# Side-chain replacements in a nanobody designed against a bacterial DUF1653 domain-containing protein

Target, a bacterial DUF1653 domain-containing protein: MNCKRTIMQGQKYRHFKGKEYLVLYIAKHSETLEDLVVYQALYGERGIWVRPLEMFIEQVELEGRLVNRFEEL

Starting nanobody, numbered sequentially rather than by an antibody scheme: QVQLVESGGGLVQAGASLRLSCAASGSIDDSDVLSVGWYRQAPGKQRELVAAISSRRGRINYADSVKGRFTISRDRAKNMVYLQMNSLKPEDTAVYYCNFKLEYPGGTGNSWGQGTQVTVSS

Here is the predicted structure of the unmutated complex.
Amino acid sequence: MNCKRTIMQGQKYRHFKGKEYLVLYIAKHSETLEDLVVYQALYGERGIWVRPLEMFIEQVELEGRLVNRFEEL
Amino acid sequence: QVQLVESGGGLVQAGASLRLSCAASGSIDDSDVLSVGWYRQAPGKQRELVAAISSRRGRINYADSVKGRFTISRDRAKNMVYLQMNSLKPEDTAVYYCNFKLEYPGGTGNSWGQGTQVTVSS
């Protein structure tokens, strides 16, 4: 668990595609106990999305380098 | 809901050329596409990257074994991805798969075709 990023409820994040989101909650999946990030788009119709915490914090390869999928603002 | 169909495979002699095509259909939002590419799988081996185009800035990455011989290209208007394969070798024999990698607001996706067989005889 060393080096795991901490995601904060109420914090804004920028997705690597450039759009911005607000983390509303950190929740648990009732069957798998997996942590889930519940977040809201700060654009368009401001939709609410969910994805696993590990996917939210992971790095992705973009144009030959690793970047965070979501970066703190 | 991206559907991919590969074509252009076949049996050829060493030194020959082939051009693979990948037709993408379905509801495609180009802003969701991270990369398009070609992978291949020979019998008994893991699927391996051959060539990919990053959607942002268009950076192209080739496997070392195909550099200088293969060229990937994309026609966004026709929703097509191509692989020009020159100077084919028996070790290029594999099933070739088209791939679209996608990033949605709520998730990711990998779309794959069913593959097209390329067989290079000596």

All structures and binding outcomes described here were predicted by computation, and none came from an assay.

## Contacts across the three CDRs

In round 1, the Ser31Tyr/Ser54Arg variant's predicted grip on the target was far looser than that of the starting design, which served as the template. In the template, the backbone of CDR1 Ser31 hydrogen-bonded to target Lys17, and CDR2 Ser54 grazed target Glu63. The variant could not be placed reliably on the target. Either enlarged side chain may have been hard to accommodate, and neither was kept.

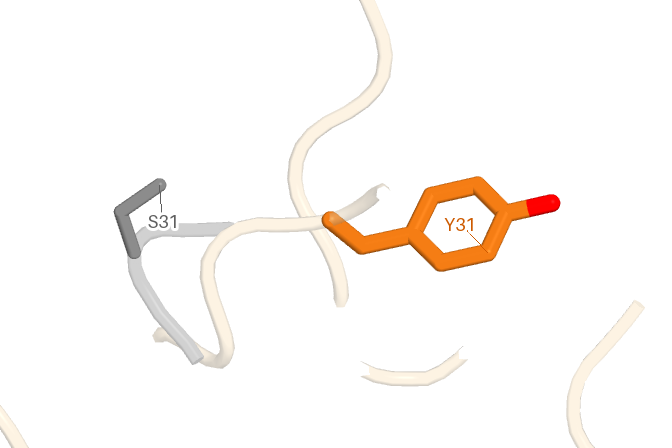
Ser31Tyr laid onto the template's pose, with the old side chain gray and the new one orange; target residues, blue in close-ups, are too distant to appear here. These views use one predicted model apiece and draw its polar contacts as dashes; the text goes by what most predictions agree on, which may be fewer bonds.

Following Ser54Arg/Glu103Tyr in round 2, the modelled complex was far less stable. CDR3 Glu103 had formed salt bridges with target Arg51 and Arg69, a hydrogen bond to His15 and a backbone hydrogen bond to Lys17, while resting against the target's His15, Phe16 and Lys17. No dependable binding mode emerged for the variant, which was discarded. A neutral tyrosine cannot replace a carboxylate between arginines, a plausible cause of the loss, although Ser54Arg may also have contributed.

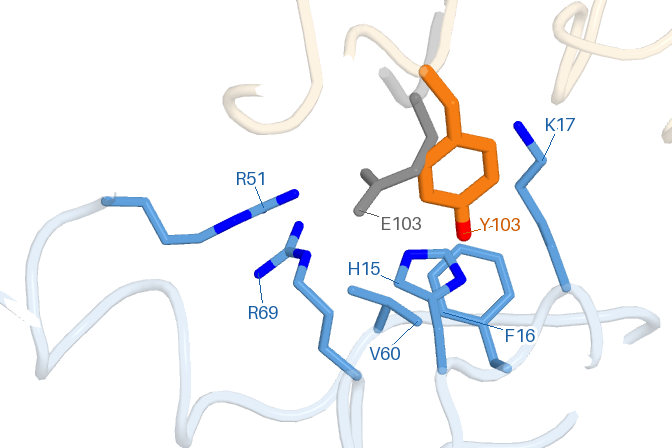
Glu103Tyr laid onto the template's pose, among target His15, Phe16, Lys17, Arg51, Val60 and Arg69.

Predicted binding, given Leu34Phe/Pro105Ala in round 3, dropped. CDR1 Leu34 had lain against target Phe16, and CDR3 Pro105 against target Trp49, with backbone hydrogen bonds to target Tyr39 and Arg51. The variant's position was uncertain. Alanine lacks the ring that stiffens the loop and offers a surface to tryptophan, but its effect could not be separated from that of Phe34. The template was unchanged.

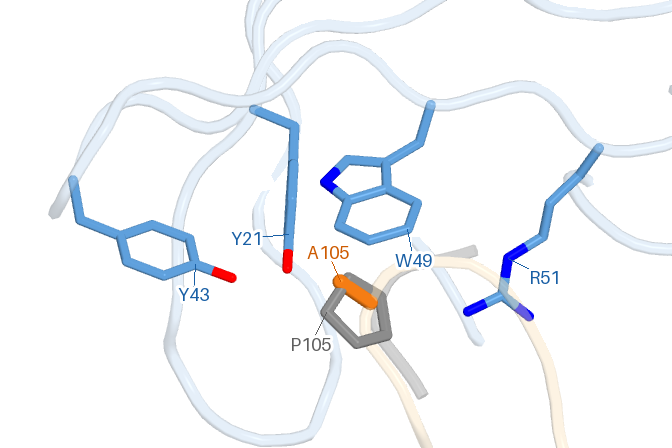
Pro105Ala with target Tyr21, Tyr43, Trp49 and Arg51.

## CDR2 and the target loop around Glu63

In round 4, the Arg57His/Arg59Lys variant was predicted to hold the target more loosely. Within CDR2, Arg57 had packed against target Glu63, which Arg59 only brushed. Histidine is shorter than arginine and mostly neutral, whereas lysine preserves the charge. Without a trustworthy model of the complex, the loss could not be traced to either, and both were dropped.

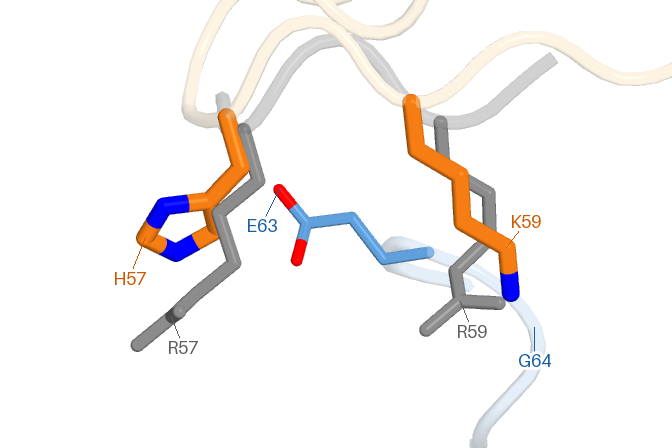
Arg57His/Arg59Lys beside target Glu63 and Gly64.

After Arg56Lys/Arg57Asn in round 5, the computed complex was less stable. Binder Arg56 had made only glancing contact with target Phe16, Leu62 and Glu63. Lysine left a charge beside this partly nonpolar patch, and asparagine may have been too short to reproduce the packing of binder Arg57. The variant's contacts could not be established, and it was set aside.

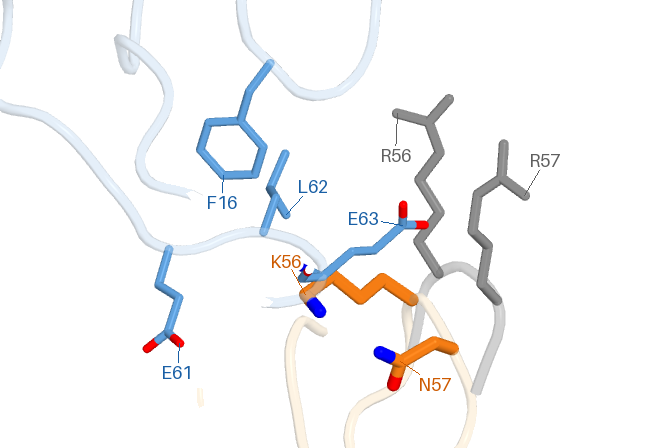
Arg56Lys/Arg57Asn near target Phe16, Glu61, Leu62 and Glu63.

With Ser54Gly/Arg56Ile in round 6, predicted binding rose. Gly54, like the serine before it, only skimmed target Glu63, but Ile56 settled against target Leu62 and made a backbone hydrogen bond to Glu63. Binder Gly58 and Arg59 also gained backbone hydrogen bonds to that glutamate, although binder Arg57 now lay near the like charge of target Arg65. A nonpolar side chain for the leucine and a flexible glycine nearby may together have let CDR2 close around Glu63. This variant became the template.

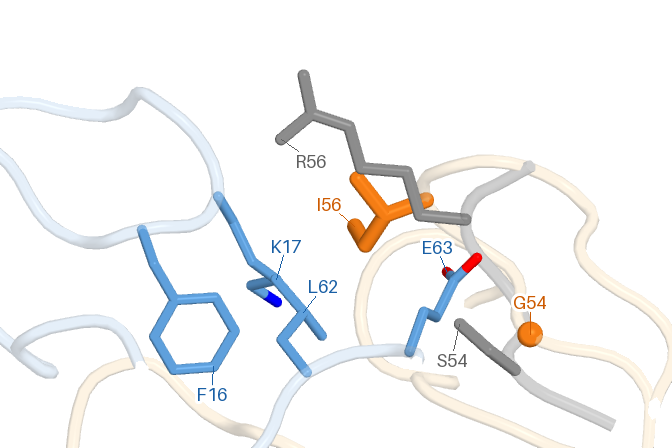
Ser54Gly/Arg56Ile with target Phe16, Lys17, Leu62 and Glu63.

In round 7, the modelled grip of the Gly54Lys/Arg57Phe variant was far looser than the new template's. Gly54 had scarcely met target Glu63, whereas Arg57 had packed against it and bonded to it through the backbone. The variant had no reliable placement and was not kept. Any relief of repulsion from target Arg65 was apparently outweighed, perhaps because a long, basic residue at binder position 54 disturbed the loop, as it may have in rounds 1 and 2.

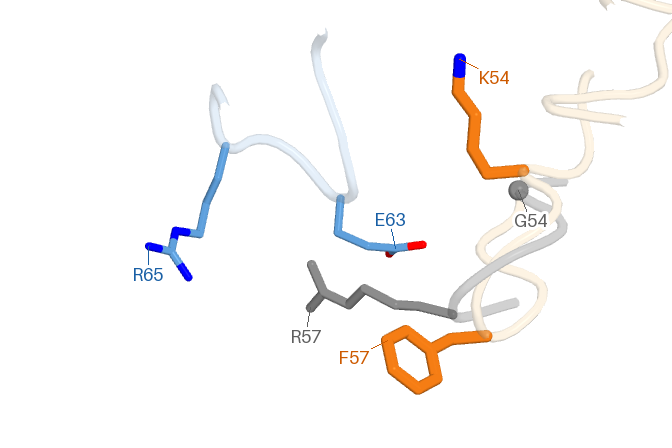
Gly54Lys/Arg57Phe near target Glu63 and Arg65.

Following Leu34Tyr/Arg57Glu in round 8, the complex was predicted to be more stable. Leu34 had contacted target Phe16 and Leu62, while Tyr34 lay against Phe16 and Val60. Glu57 retained the backbone hydrogen bond to target Glu63 and formed a salt bridge with target Arg65, at the price of placing a negative charge near Glu63. Binder Ile56 also gained packing against target Lys17. The aromatic ring, the charge reversal or both could have accounted for the gain, and both replacements were carried forward.

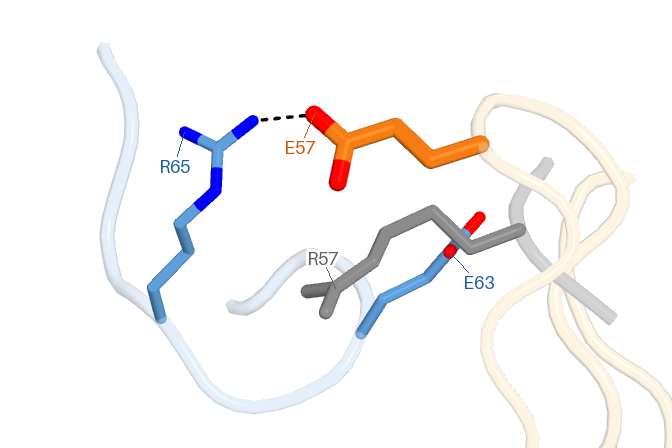
Arg57Glu with target Glu63 and Arg65.

## CDR3 near target Trp49 and Met55, with CDR1 and CDR2 contacts

Computed binding, given Pro105Gln/Gly106Phe in round 9, dropped steeply. Gln105 preserved proline's backbone hydrogen bonds and its contact with target Trp49, and added a hydrogen bond to target Tyr43. Phe106 packed against Trp49, whereas glycine had lightly touched target Tyr39, Trp49, Val50 and Arg51. Binder Glu103 also gained packing against target Arg69. These contacts did not explain the loss; proline and glycine may have supported a loop shape that other residues adopt less readily. The template was retained.

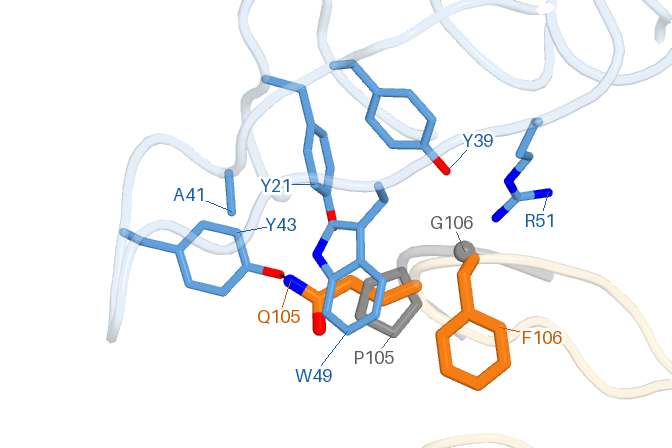
Pro105Gln/Gly106Phe among target Tyr21, Tyr39, Ala41, Tyr43, Trp49 and Arg51.

The Glu57Val/Gly106Arg variant of round 10 had a far weaker predicted hold on the target. Its binding mode was unresolved, but valine could not have maintained Glu57's salt bridge with target Arg65. Arginine also introduced bulk and positive charge where binder Gly106 had sat close to target Arg51. Either change could have been costly, and neither was adopted.

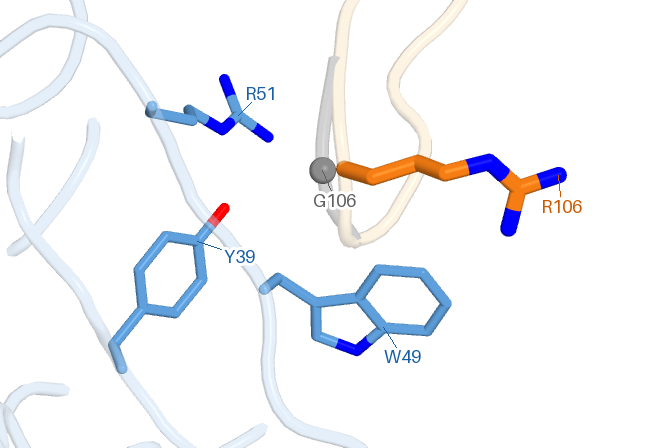
Gly106Arg beside target Tyr39, Trp49 and Arg51.

After Asp32Asn/Arg59Ser in round 11, the modelled complex was less stable. CDR1 Asp32 had formed a salt bridge with target Lys17, which the neutral Asn32 hardly contacted. Ser59 hydrogen-bonded to target Glu63 but lacked arginine's packing and backbone bond, and binder Gly58 lost its backbone bond to Glu63 as well. Weakening in either loop may have been responsible, and the template stood.

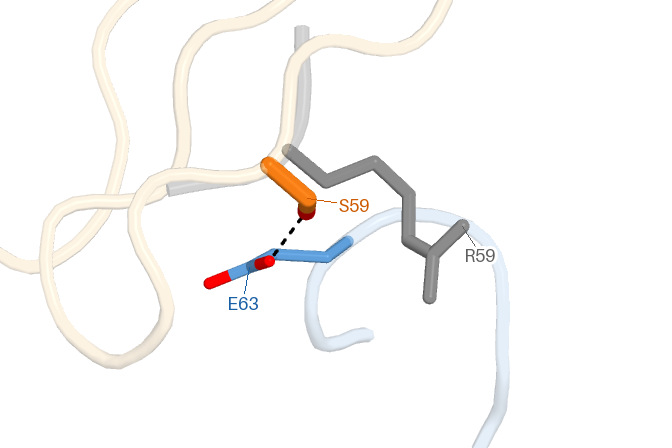
Arg59Ser next to target Glu63.

With Thr108Val alone in round 12, predicted binding fell. CDR3 Thr108 had made marginal contact with target Arg51, Met55 and Arg69. Valine packed against Met55, and binder Glu103 gained packing against Arg69, so the contacts offered no direct explanation. Exchanging a hydroxyl for a methyl group may have been unfavorable in such charged surroundings. The replacement was not kept.

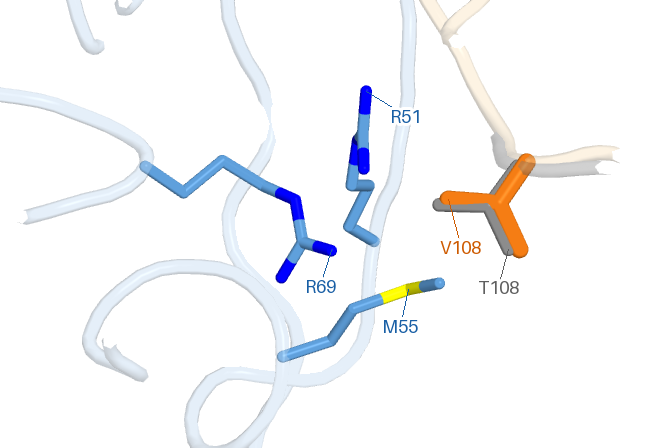
Thr108Val with target Arg51, Met55 and Arg69.

In round 13, the Ser31Asp/Gly106Ala variant's computed grip was looser than the template's. Asp31 retained serine's backbone hydrogen bond to target Lys17 without gaining a salt bridge, and Ala106 turned glycine's light contact with target Trp49 into packing. The cost was not evident from these contacts, though it was compatible with a need for glycine's backbone freedom at position 106. Both replacements were discarded.

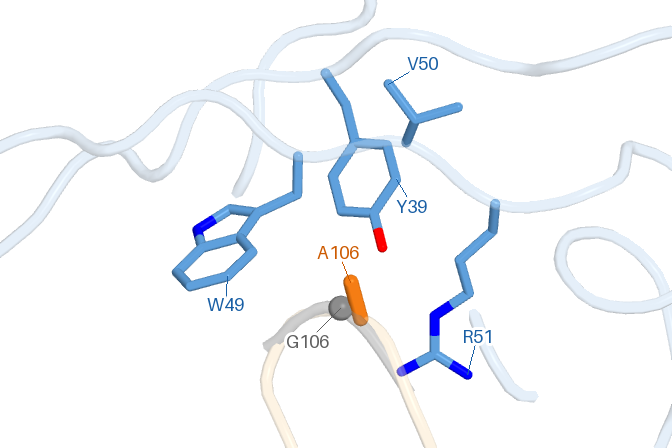
Gly106Ala with target Tyr39, Trp49, Val50 and Arg51.

Following Gly58Lys/Pro105Trp in round 14, the predicted complex was much less stable. Gly58 had bonded through its backbone to target Glu63, and Pro105 had engaged target Tyr39, Trp49 and Arg51. No convincing arrangement was found for the variant. Large side chains at these compact positions may have distorted either loop, and the template remained as it was.

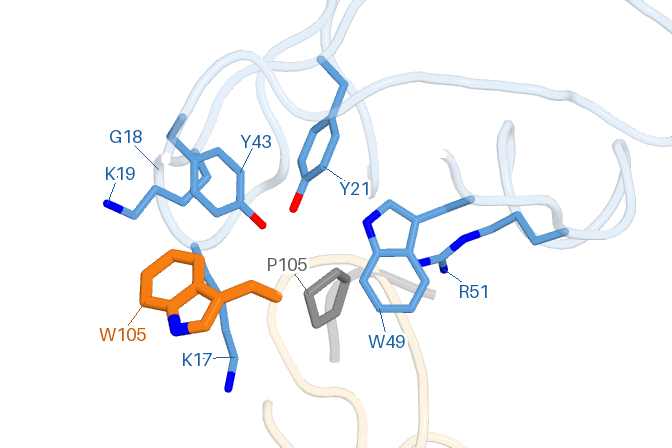
Pro105Trp amid target Lys17, Gly18, Lys19, Tyr21, Tyr43, Trp49 and Arg51.

## CDR1, position 59 and the distal part of CDR3

Expected binding, given Tyr34Val/Arg59Gln in round 15, declined. Val34 still packed against target Phe16 but exchanged tyrosine's contact with Val60 for one with Lys17. Gln59 reproduced arginine's packing and backbone hydrogen bond with target Glu63. The altered contacts suggested that valine was too short to span the nonpolar patch, although loss of charge at binder position 59 could also have mattered. Neither change was retained.

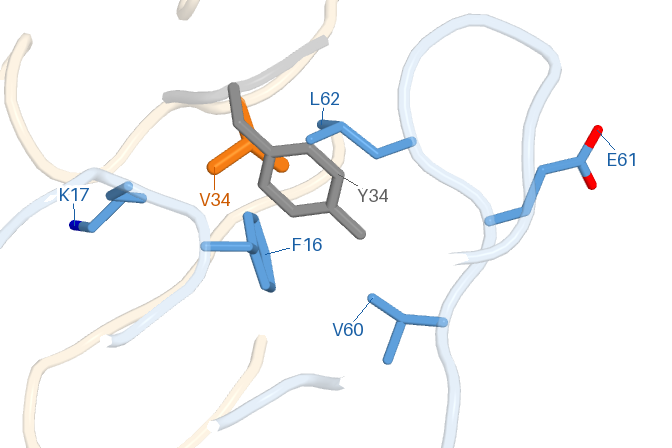
Tyr34Val near target Phe16, Lys17, Val60, Glu61 and Leu62.

In round 16, the Ile28Phe variant's predicted grip was about as tight as before. Neither side chain at this CDR1 position made a persistent contact with the target, which probably explained the indifference. The template kept Ile28.

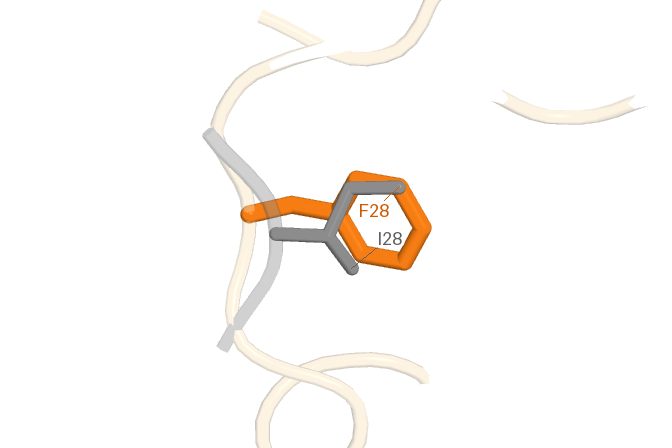
Ile28Phe, with no target residue near enough to be drawn.

Following Thr108Arg in round 17, the modelled complex was more stable. Where threonine had only grazed the surface, Arg108 packed against target Met55 and formed a salt bridge with target Glu58, despite lying near the like charge of target Arg69. Valine had also packed against Met55 without benefit, so the gain more likely came from arginine's reach and its pairing with Glu58. The replacement entered the template.

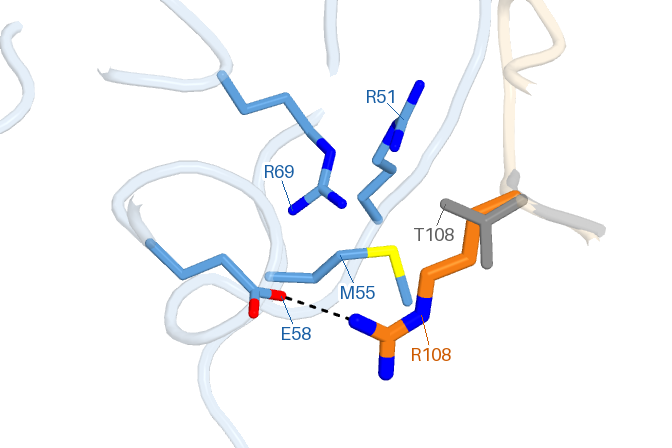
Thr108Arg with target Arg51, Met55, Glu58 and Arg69.

With Gly106Pro in round 18, predicted binding dropped sharply. Gly106 had lain lightly along target Tyr39, Trp49, Val50 and Arg51, and the variant could not be positioned with any certainty. Proline restricts the backbone and removes its amide hydrogen, so this isolated replacement supported the inference that CDR3 relied on a conformation accessible to glycine. It was not adopted.

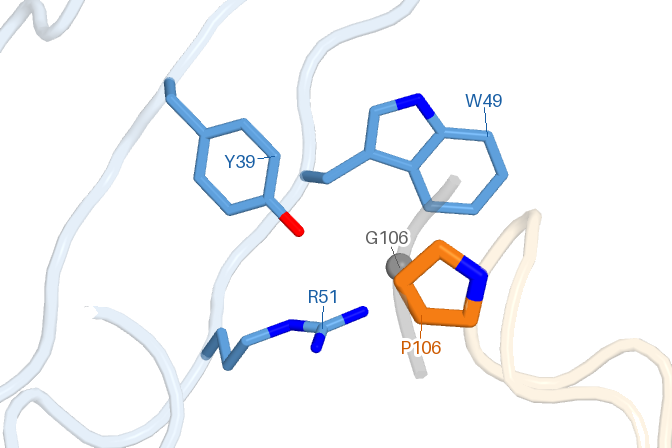
Gly106Pro beside target Tyr39, Trp49 and Arg51.

## The complete interface

The best design was the template from round 17, carrying Leu34Tyr/Ser54Gly/Arg56Ile/Arg57Glu/Thr108Arg. It was predicted to bind far better than the starting nanobody, and its interface was modelled with confidence.

Final nanobody: QVQLVESGGGLVQAGASLRLSCAASGSIDDSDVYSVGWYRQAPGKQRELVAAIGSIEGRINYADSVKGRFTISRDRAKNMVYLQMNSLKPEDTAVYYCNFKLEYPGGRGNSWGQGTQVTVSS

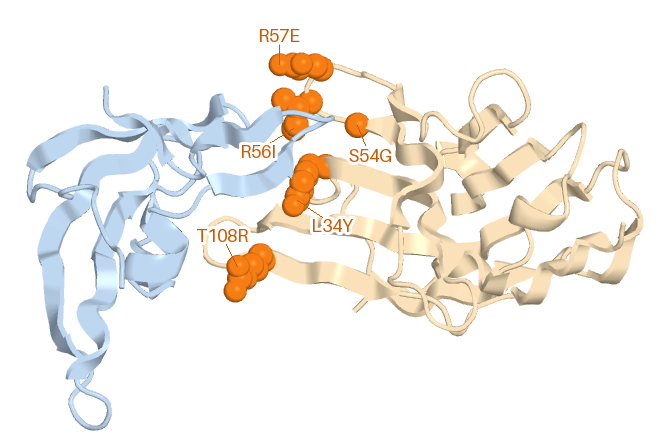
The whole final complex, with the target pale blue, the binder pale orange and the side chains that differ from the start as orange spheres.

In CDR3, the predictions favored keeping an acidic Glu103 to pair with target Arg51 and Arg69 and hydrogen-bond to His15. The backbone of binder Tyr104 and Pro105 engaged target Arg51, and the proline also bonded to Tyr39 and rested against Trp49. Every variant that altered binder Pro105 or Gly106 fared worse, although only Gly106Pro was tested alone. Binder position 108 favored a long, basic side chain able to cover target Met55 and reach Glu58.

In CDR2, the favored design held target Glu63 through backbone hydrogen bonds from binder residues 55 to 59, with binder Asn61 bonding to the glutamate's backbone. Gly54 and a nonpolar Ile56, the latter against target Leu62 and Lys17, were favored as a pair. So were Glu57 and an aromatic Tyr34 in CDR1, which finally lay across target Phe16, Val60 and Leu62. Glu57's salt bridge with target Arg65 was absent from the final model, leaving its importance uncertain. Binder Ser31 and Asp32 held target Lys17 by a backbone hydrogen bond and a salt bridge, respectively.

Overall, the predictions favored nonpolar packing around target Phe16 and Leu62, complementary charges nearby, and loops shaped to present their backbones. They disfavored variants with long, basic residues at binder position 54, neutral residues at 32 or 103, valine at 108, or added bulk at 105 and 106, even where the new side chains made additional contacts.